The target is a glutathione S-transferase C-terminal domain-containing protein from Aeromonas.

Target sequence: MKVYELRRAPNARRVRMFLAEKGIEMEYQQVDLGAGENLAPATIEMWSRFIEFNLWLPTGMAFRHITGFYKDRERVFPEWGEECKQQAQIWFDKLDARLAEVPYIAGERFTIADILALCTIDFGKVVGLRITPEQLHLQDWHDRVSARSSAQA

Starting minibinder sequence: SMKEELLGQLEEVRQMAENGEVDKYQAQQMILAIVSEATWKLDDADFDEVFPAGFALIDEIFRKYP

Predicted structure:
């Protein structure tokens, strides 16, 4: 039940970005952008799952347990929230290292993995998660994906 | 300004809860949406003003309404 509510609570922005990107993709379909897609679906799925379980879920738990946003209906464990925040911070470093090698999280093009990561990283501000000056590749990626029109949806 | 817009939206949620137009759980979800937008629409200084206001409003609403 709590897991189901968590998945349903968050996320008008990630849905809005996805729909806006799908609208952009549909506009360009006649240019054959989808035929012979060069990213393996398994790679996109793998990175999306990495983001969901290692960035999104820990950030959400940090939010709930550090801020007590849902204290009216759940017990709040601040130490667990801080542990989850640390797990999310580790993945900021792992994404920075990944983005030193590829322009987008799943590889050469923007995918749902980038949408999930952008929305999660921005929301992390509520618990003090910030991209650090040492995370140069993550910051560059964040600047690029935030500039997309879908990021304003 | 965007900060003023988001603070105004928080005030609208307060009024809707006072008028019975939304219950406390609906208000909570509306405030989360406002705070979430603040995380990417505002600089850090403006966010630091809006986030505490949203959180304080949730506490107020849950104290006032069963």

All structures and binding changes here come from a computer model of the interface, not from measurement.

Problem: The starting binder is the first reference, the best design so far. Its T39, in helix 2, rests against the target's D122 and F123 and hydrogen-bonds through its backbone to K125. Does T39Y improve recognition of the target?

Solution: No, predicted recognition worsens sharply, and T39 stays. The model cannot place the edited binder with confidence, so its contacts are unknown. A tyrosine ring is probably too large for a spot where the helix runs this close to the target.

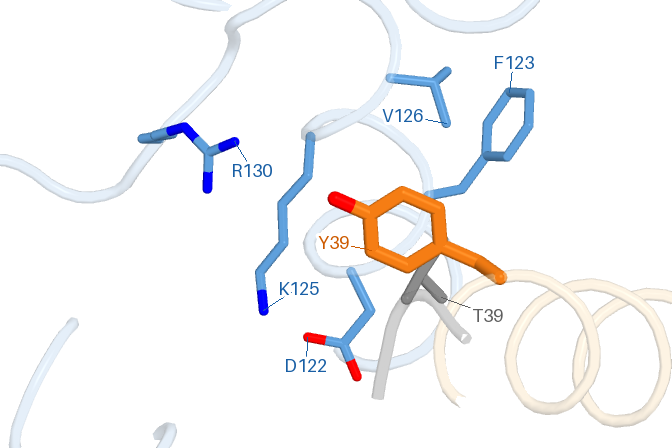
T39Y near the target's D122, F123 and K125, with the old side chain gray, the new one orange and target residues blue. Each close-up shows one of several predicted models, with close polar atoms joined by dashes; the description keeps to bonds found in a majority of the models.

Problem: The binder's F62, in helix 3, lies against the target's D72. What happens to binding with F62R?

Solution: Predicted binding increases, and F62R enters the reference. The arginine forms a salt bridge with the target's D72, hydrogen-bonds to the F69 backbone and touches K71. These polar bonds may suit the loop better than a ring does, despite K71's like charge and the binder's Q28 losing several contacts there.

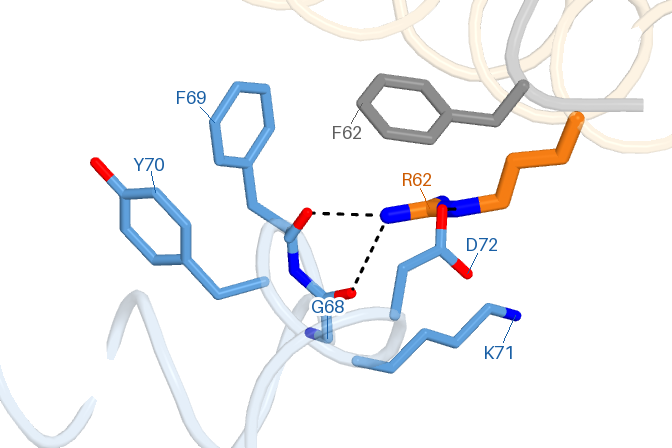
F62R beside the target's loop from G68 to D72.

Problem: In helix 1, the binder's Q9 touches the target's Y4 and hydrogen-bonds to R8. How does Q9E affect complex formation?

Solution: Complex formation is predicted to be essentially unaffected, so Q9 stays. The glutamate only grazes the target's Y4 and makes no salt bridge with R8. The glutamine's contacts appear to contribute little.

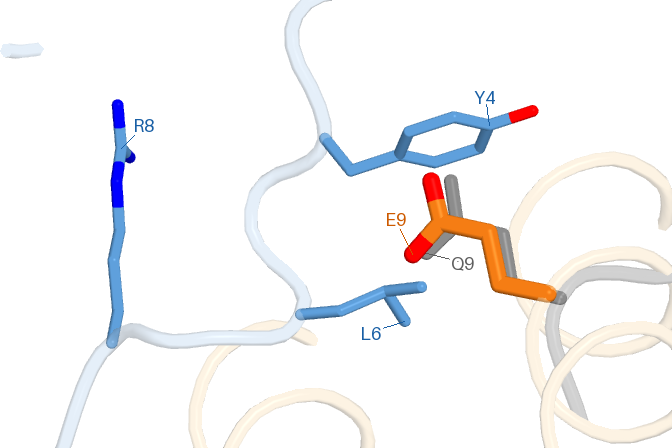
Q9E near the target's Y4, L6 and R8.

Problem: The binder's W40, in helix 2, sits against the target's R13, D122 and Q152. What is the call on W40Y: keep, cut or indifferent?

Solution: Keep; predicted binding improves, and W40Y joins F62R in the reference. The tyrosine retains contact with the target's R13 and D122 and adds a hydrogen bond to R16, while the binder's L32 now reaches the target's P10. The smaller ring may settle more easily among these polar side chains.

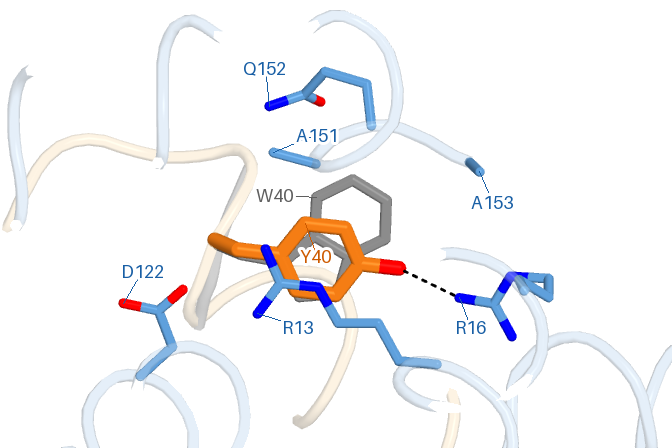
W40Y among the target's R13, R16, D122 and Q152.

Problem: The binder's K24, early in helix 2, forms a salt bridge with the target's D72. Does K24E improve recognition?

Solution: No, modelled recognition is far worse, and the reference keeps its lysine. The glutamate puts a negative charge next to the target's D72, and the binder's Q29 and M30 lose contacts too. Turning an attraction into a repulsion is the likely cause.

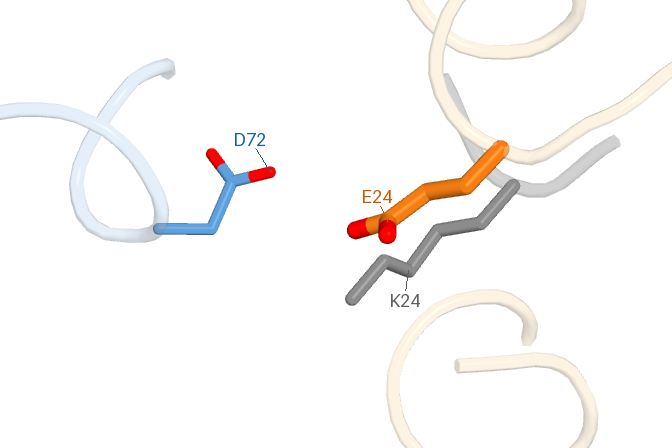
K24E opposite the target's D72.

Problem: The binder's A33, midway along helix 2, touches the target's R8. Suppose this step introduces A33V. What happens to binding?

Solution: Binding is expected to decrease, so A33 remains. The valine touches both R8 and A9 of the target, but the binder's Q29 leaves the target's F69. A branched side chain may crowd this close approach, and valine is also less suited to a helix than alanine.

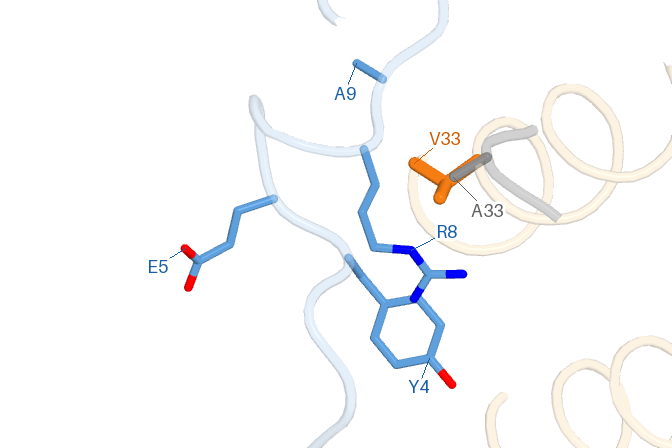
A33V near the target's R8 and A9.

Problem: In helix 2, the binder's L32 nestles among the target's P10, F63, F69 and F123. What does L32F do to complex formation?

Solution: Complex formation is predicted to be strongly disfavoured, and L32 stays. The ring reaches the same target residues plus A9. However, the binder's Q28 and Q29 come away from the target's F69, and the K24 salt bridge to the target's D72 breaks. Leucine probably fills this hydrophobic pocket already, so extra bulk displaces its neighbours despite a few new contacts elsewhere.

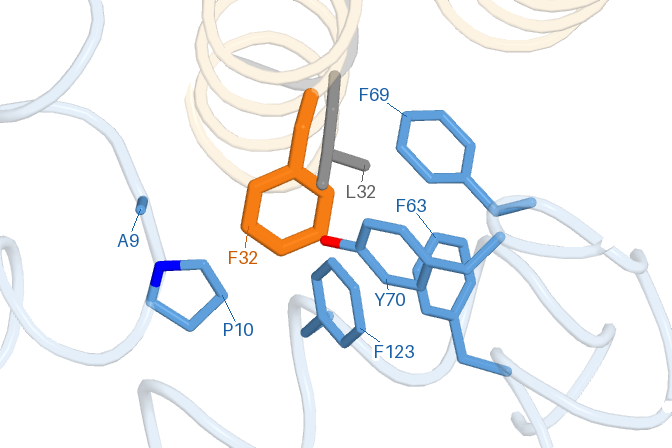
L32F among the target's A9, P10, F63, F69 and F123.

Problem: The binder's E37, in helix 2, makes a salt bridge with the target's R8. Is E37A a keep, a cut or a matter of indifference?

Solution: Cut; computed binding worsens. Alanine still touches the target's R8 but cannot pair with its charge. The binder's Y40 and K41 gain hydrogen bonds to the backbone at the target's C-terminal end, which apparently do not make up for the lost bridge.

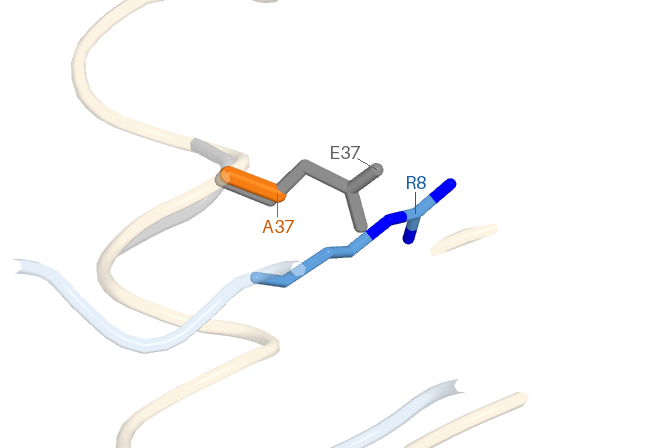
E37A beside the target's R8.

Problem: In helix 3, the binder's F47 lies against the target's K125 and V126. Does F47I confer better recognition?

Solution: No, predicted recognition falls steeply, and F47 is retained. Isoleucine loses the target's V126 and only brushes K125 and R130, while several distant contacts rearrange. Being hydrophobic seems insufficient here: the ring's reach and flat face are probably needed to cover the valine and the lysine's carbon chain.

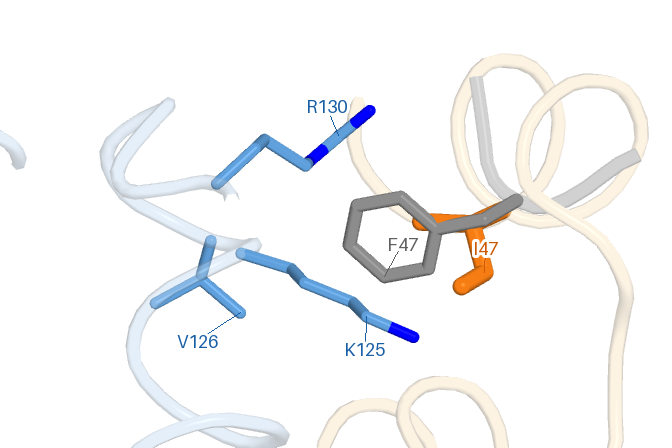
F47I near the target's K125, V126 and R130.

Problem: The binder's R62 touches the target's K71, pairs with D72 and hydrogen-bonds to the F69 backbone. With Y40 now present, what happens to binding if R62F restores the original residue?

Solution: Predicted binding decreases, so R62 stays. Phenylalanine keeps only a contact with the target's D72, and the binder's K24 also loses its bridge to that residue. The binder's Q28 regains hydrogen bonds to the loop, but the arginine's polar bonds seem to be worth more in this reference.

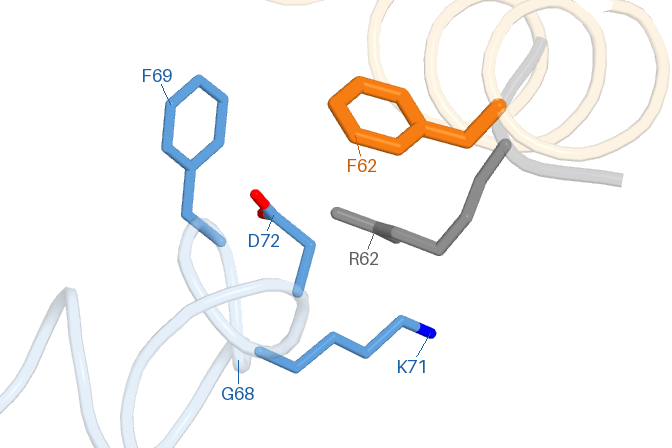
R62F beside the target's G68, F69, K71 and D72.

Problem: The binder's F51, in helix 3, rests on the target's V126. What is the effect of F51N on complex formation?

Solution: Complex formation is predicted to be favoured, and the reference now carries W40Y+F51N+F62R. The asparagine hydrogen-bonds to the backbone of the target's V126. Satisfying that backbone group may be more useful than a ring's contact, even though the binder's F55 loses touch with the target's F69.

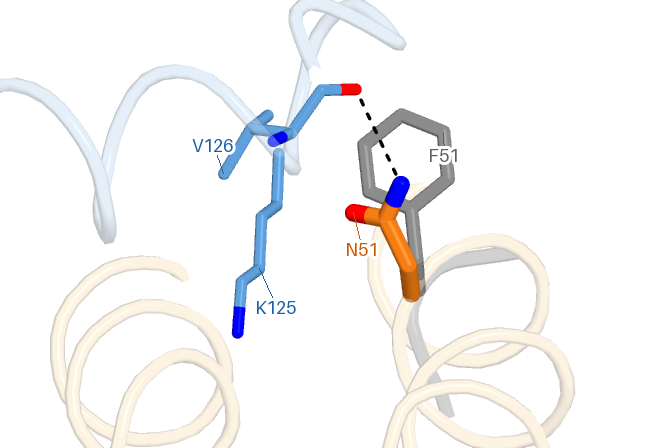
F51N next to the target's K125 and V126.

Problem: The binder's M30, in helix 2, leans on the target's Y4. Should M30E be kept, cut or treated with indifference?

Solution: Indifferent; modelled binding is flat, and M30 stays. The glutamate holds on to the target's Y4 and adds a salt bridge with R8. That arginine already pairs with the binder's E37, so a second acidic partner may add little.

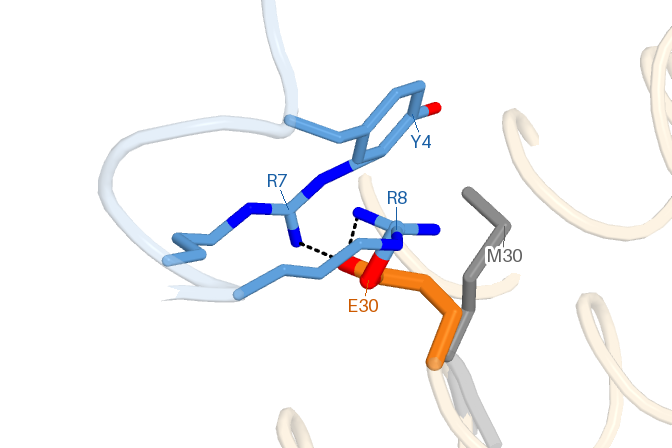
M30E near the target's Y4, R7 and R8.

Problem: In helix 2, the binder's Q28 contacts the target's F69. Does Q28Y improve recognition?

Solution: No; predicted recognition is about the same, and the reference is unchanged. Tyrosine keeps the contact with the target's F69 and hydrogen-bonds to D72, which the binder's Y25 now touches as well. With the binder's K24 and R62 already serving D72, further contacts may be redundant.

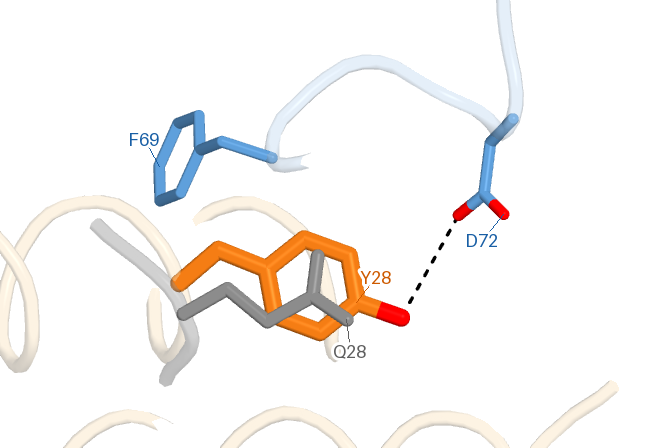
Q28Y beside the target's F69 and D72.

Problem: This step again starts from the binder's Q28 lying against the target's F69. What happens to binding with Q28R?

Solution: Expected binding stays put, and Q28 remains. The arginine touches the target's F69, hydrogen-bonds to its backbone and pairs with D72. It also sits near the positive R73, and the binder's K24 loses its own bridge, so gains and losses may cancel. Since this bridge can go at no net cost, the predicted penalty for K24E may owe much to repulsion.

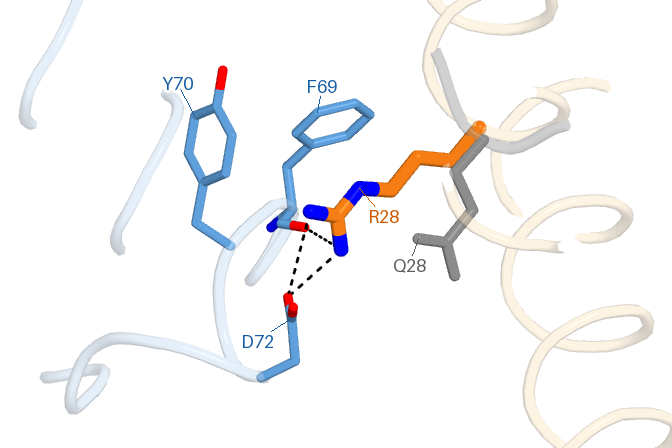
Q28R near the target's F69, Y70 and D72.

Problem: The binder's Y40 contacts the target's R13, D122 and Q152, hydrogen-bonding to R16 and, through its own backbone, to Q152. How does Y40F affect complex formation?

Solution: It is predicted to leave complex formation much as it is, so Y40 stays. Phenylalanine keeps the target's R13 and Q152 but loses D122 and the bond to R16. The hydroxyl thus looks dispensable, which suggests that tyrosine's earlier advantage over tryptophan comes from ring size or shape.

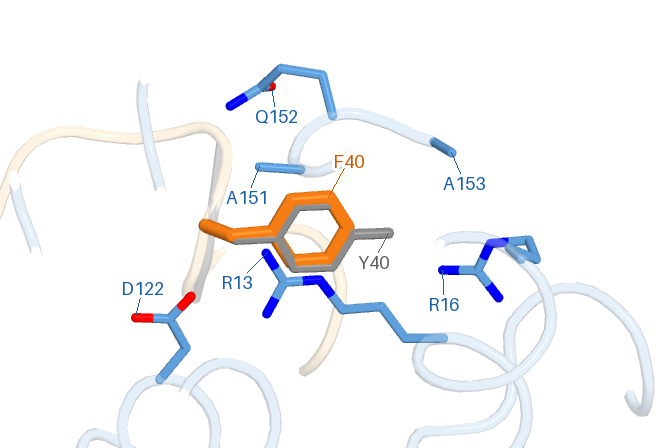
Y40F among the target's R13, R16, D122 and Q152.

Problem: The binder's Y25, near the start of helix 2, has no lasting contact with the target. What is the call on Y25F: keep, cut or indifferent?

Solution: Indifferent; computed binding holds level, and Y25 is retained. Phenylalanine merely skims the target's D72. The hydroxyl has no steady partner on the target, so there is presumably little to lose by removing it.

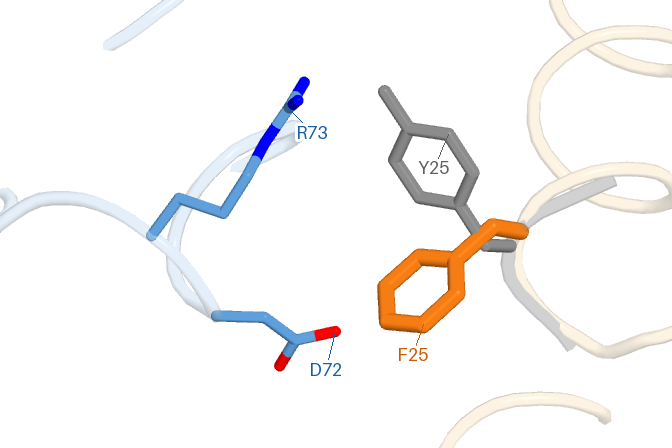
Y25F near the target's D72 and R73.

Problem: The binder's Y25 still sits at the rim without a steady target partner. Does Y25D confer better recognition?

Solution: No; modelled recognition hardly changes, and the reference stands. Aspartate finds no steady partner either, although the binder's R62 loses its salt bridge with the target's D72. Position 25 seems too peripheral for either ring or charge to matter much.

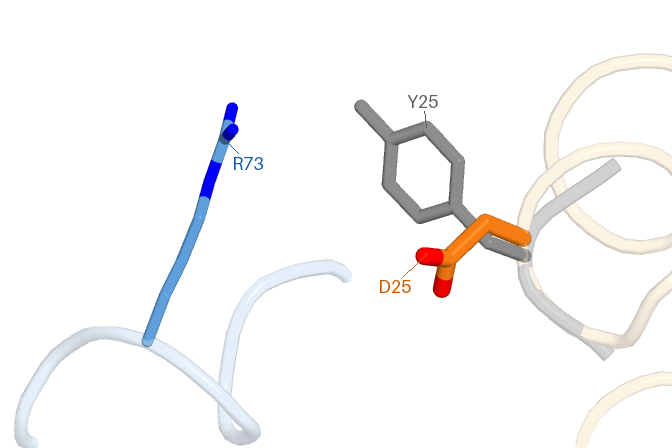
Y25D near the target's R73.

Problem: The binder's Q26, also in helix 2, makes no consistent contact with the target. If Q26R is introduced, what happens to binding?

Solution: Predicted binding is about level, so Q26 stays. The arginine reaches the target's E5 and forms a salt bridge, and the binder's Y25 comes against the target's D72. A charge pair at the edge of the interface may gain little over leaving both partners in water.

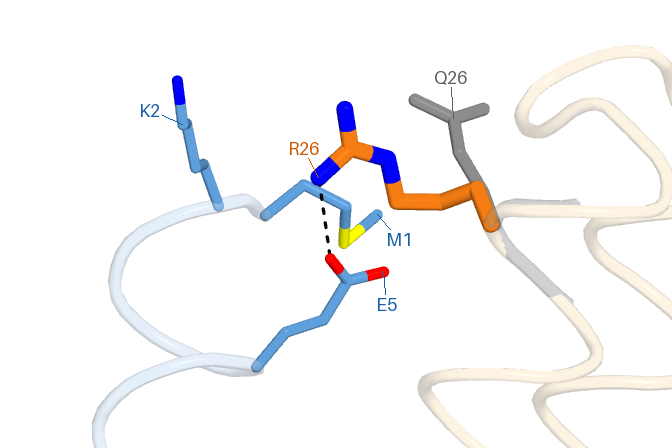
Q26R near the target's M1, K2 and E5.

Problem: With N51 in the reference, the binder's R62 hydrogen-bonds to the backbone of the target's G68 and F69, touches K71 and pairs with D72. What does R62F do to complex formation now?

Solution: This time complex formation is predicted to be roughly unaffected, and R62 stays. Phenylalanine touches only the target's D72, and the binder's K24 loses its bridge. New hydrogen bonds from the binder's Y25 and Q28 to the target's D72, F69 backbone and R73 may compensate. Much of this exchange also occurs in the earlier R62F step, so the contacts do not fully explain the difference, and arginine's advantage appears to depend on context.

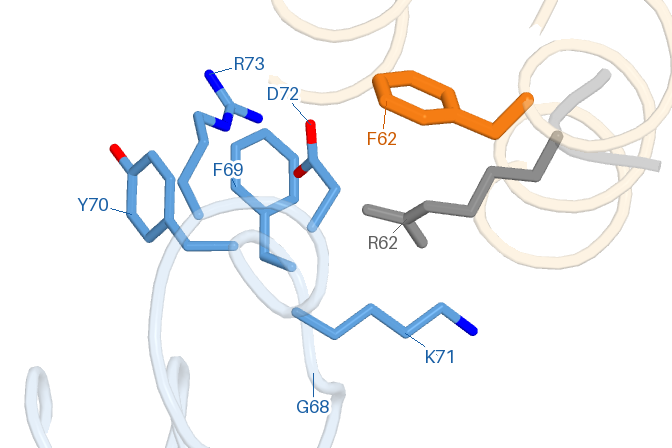
R62F beside the target's loop from G68 to R73.

The best design overall carries W40Y+F51N+F62R. It is predicted to bind far better than the starting binder, and its modelled interface is confident.

Final sequence: SMKEELLGQLEEVRQMAENGEVDKYQAQQMILAIVSEATYKLDDADFDEVNPAGFALIDEIRRKYP

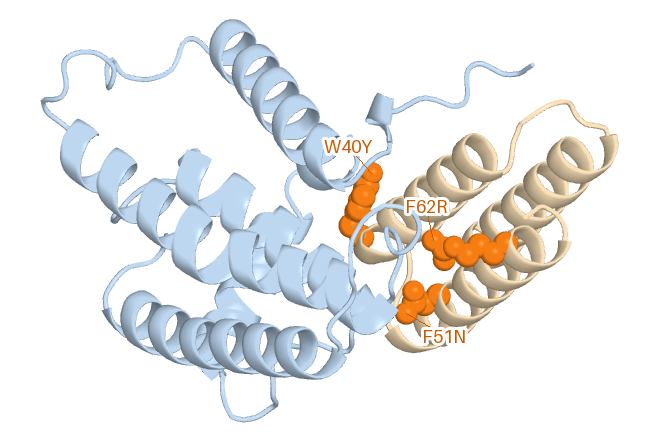
The final complex, with the target pale blue, the binder pale orange and the side chains that differ from the start as orange spheres.

For this target, the predictions favor closely fitted side chains along the binder's helices 2 and 3. Leucine suits position 32, against the target's F63, F69 and F123, and phenylalanine suits position 47, over the target's K125 and V126. Small residues do best at 33 and 39. Position 40 prefers a single aromatic ring by the target's R13 and Q152, with the hydroxyl optional. The binder's F55 and I58 add hydrophobic contacts, and its D44 and D48 pair with the target's R130, though none of these is edited here.

Among polar contacts, the predictions favor glutamate at binder position 37 for the target's R8, asparagine at 51 for the V126 backbone, and lysine at 24 for D72. Arginine at 62 also suits the D72 loop, although phenylalanine does about as well once N51 is present.

The changes to avoid, according to the model, are extra bulk at binder positions 32, 33 and 39, loss of the ring at 47 or the acid at 37, and a negative charge at 24. The edits tried at 9, 25, 26, 28 and 30 leave predicted binding about the same, even when they add a salt bridge or hydrogen bond.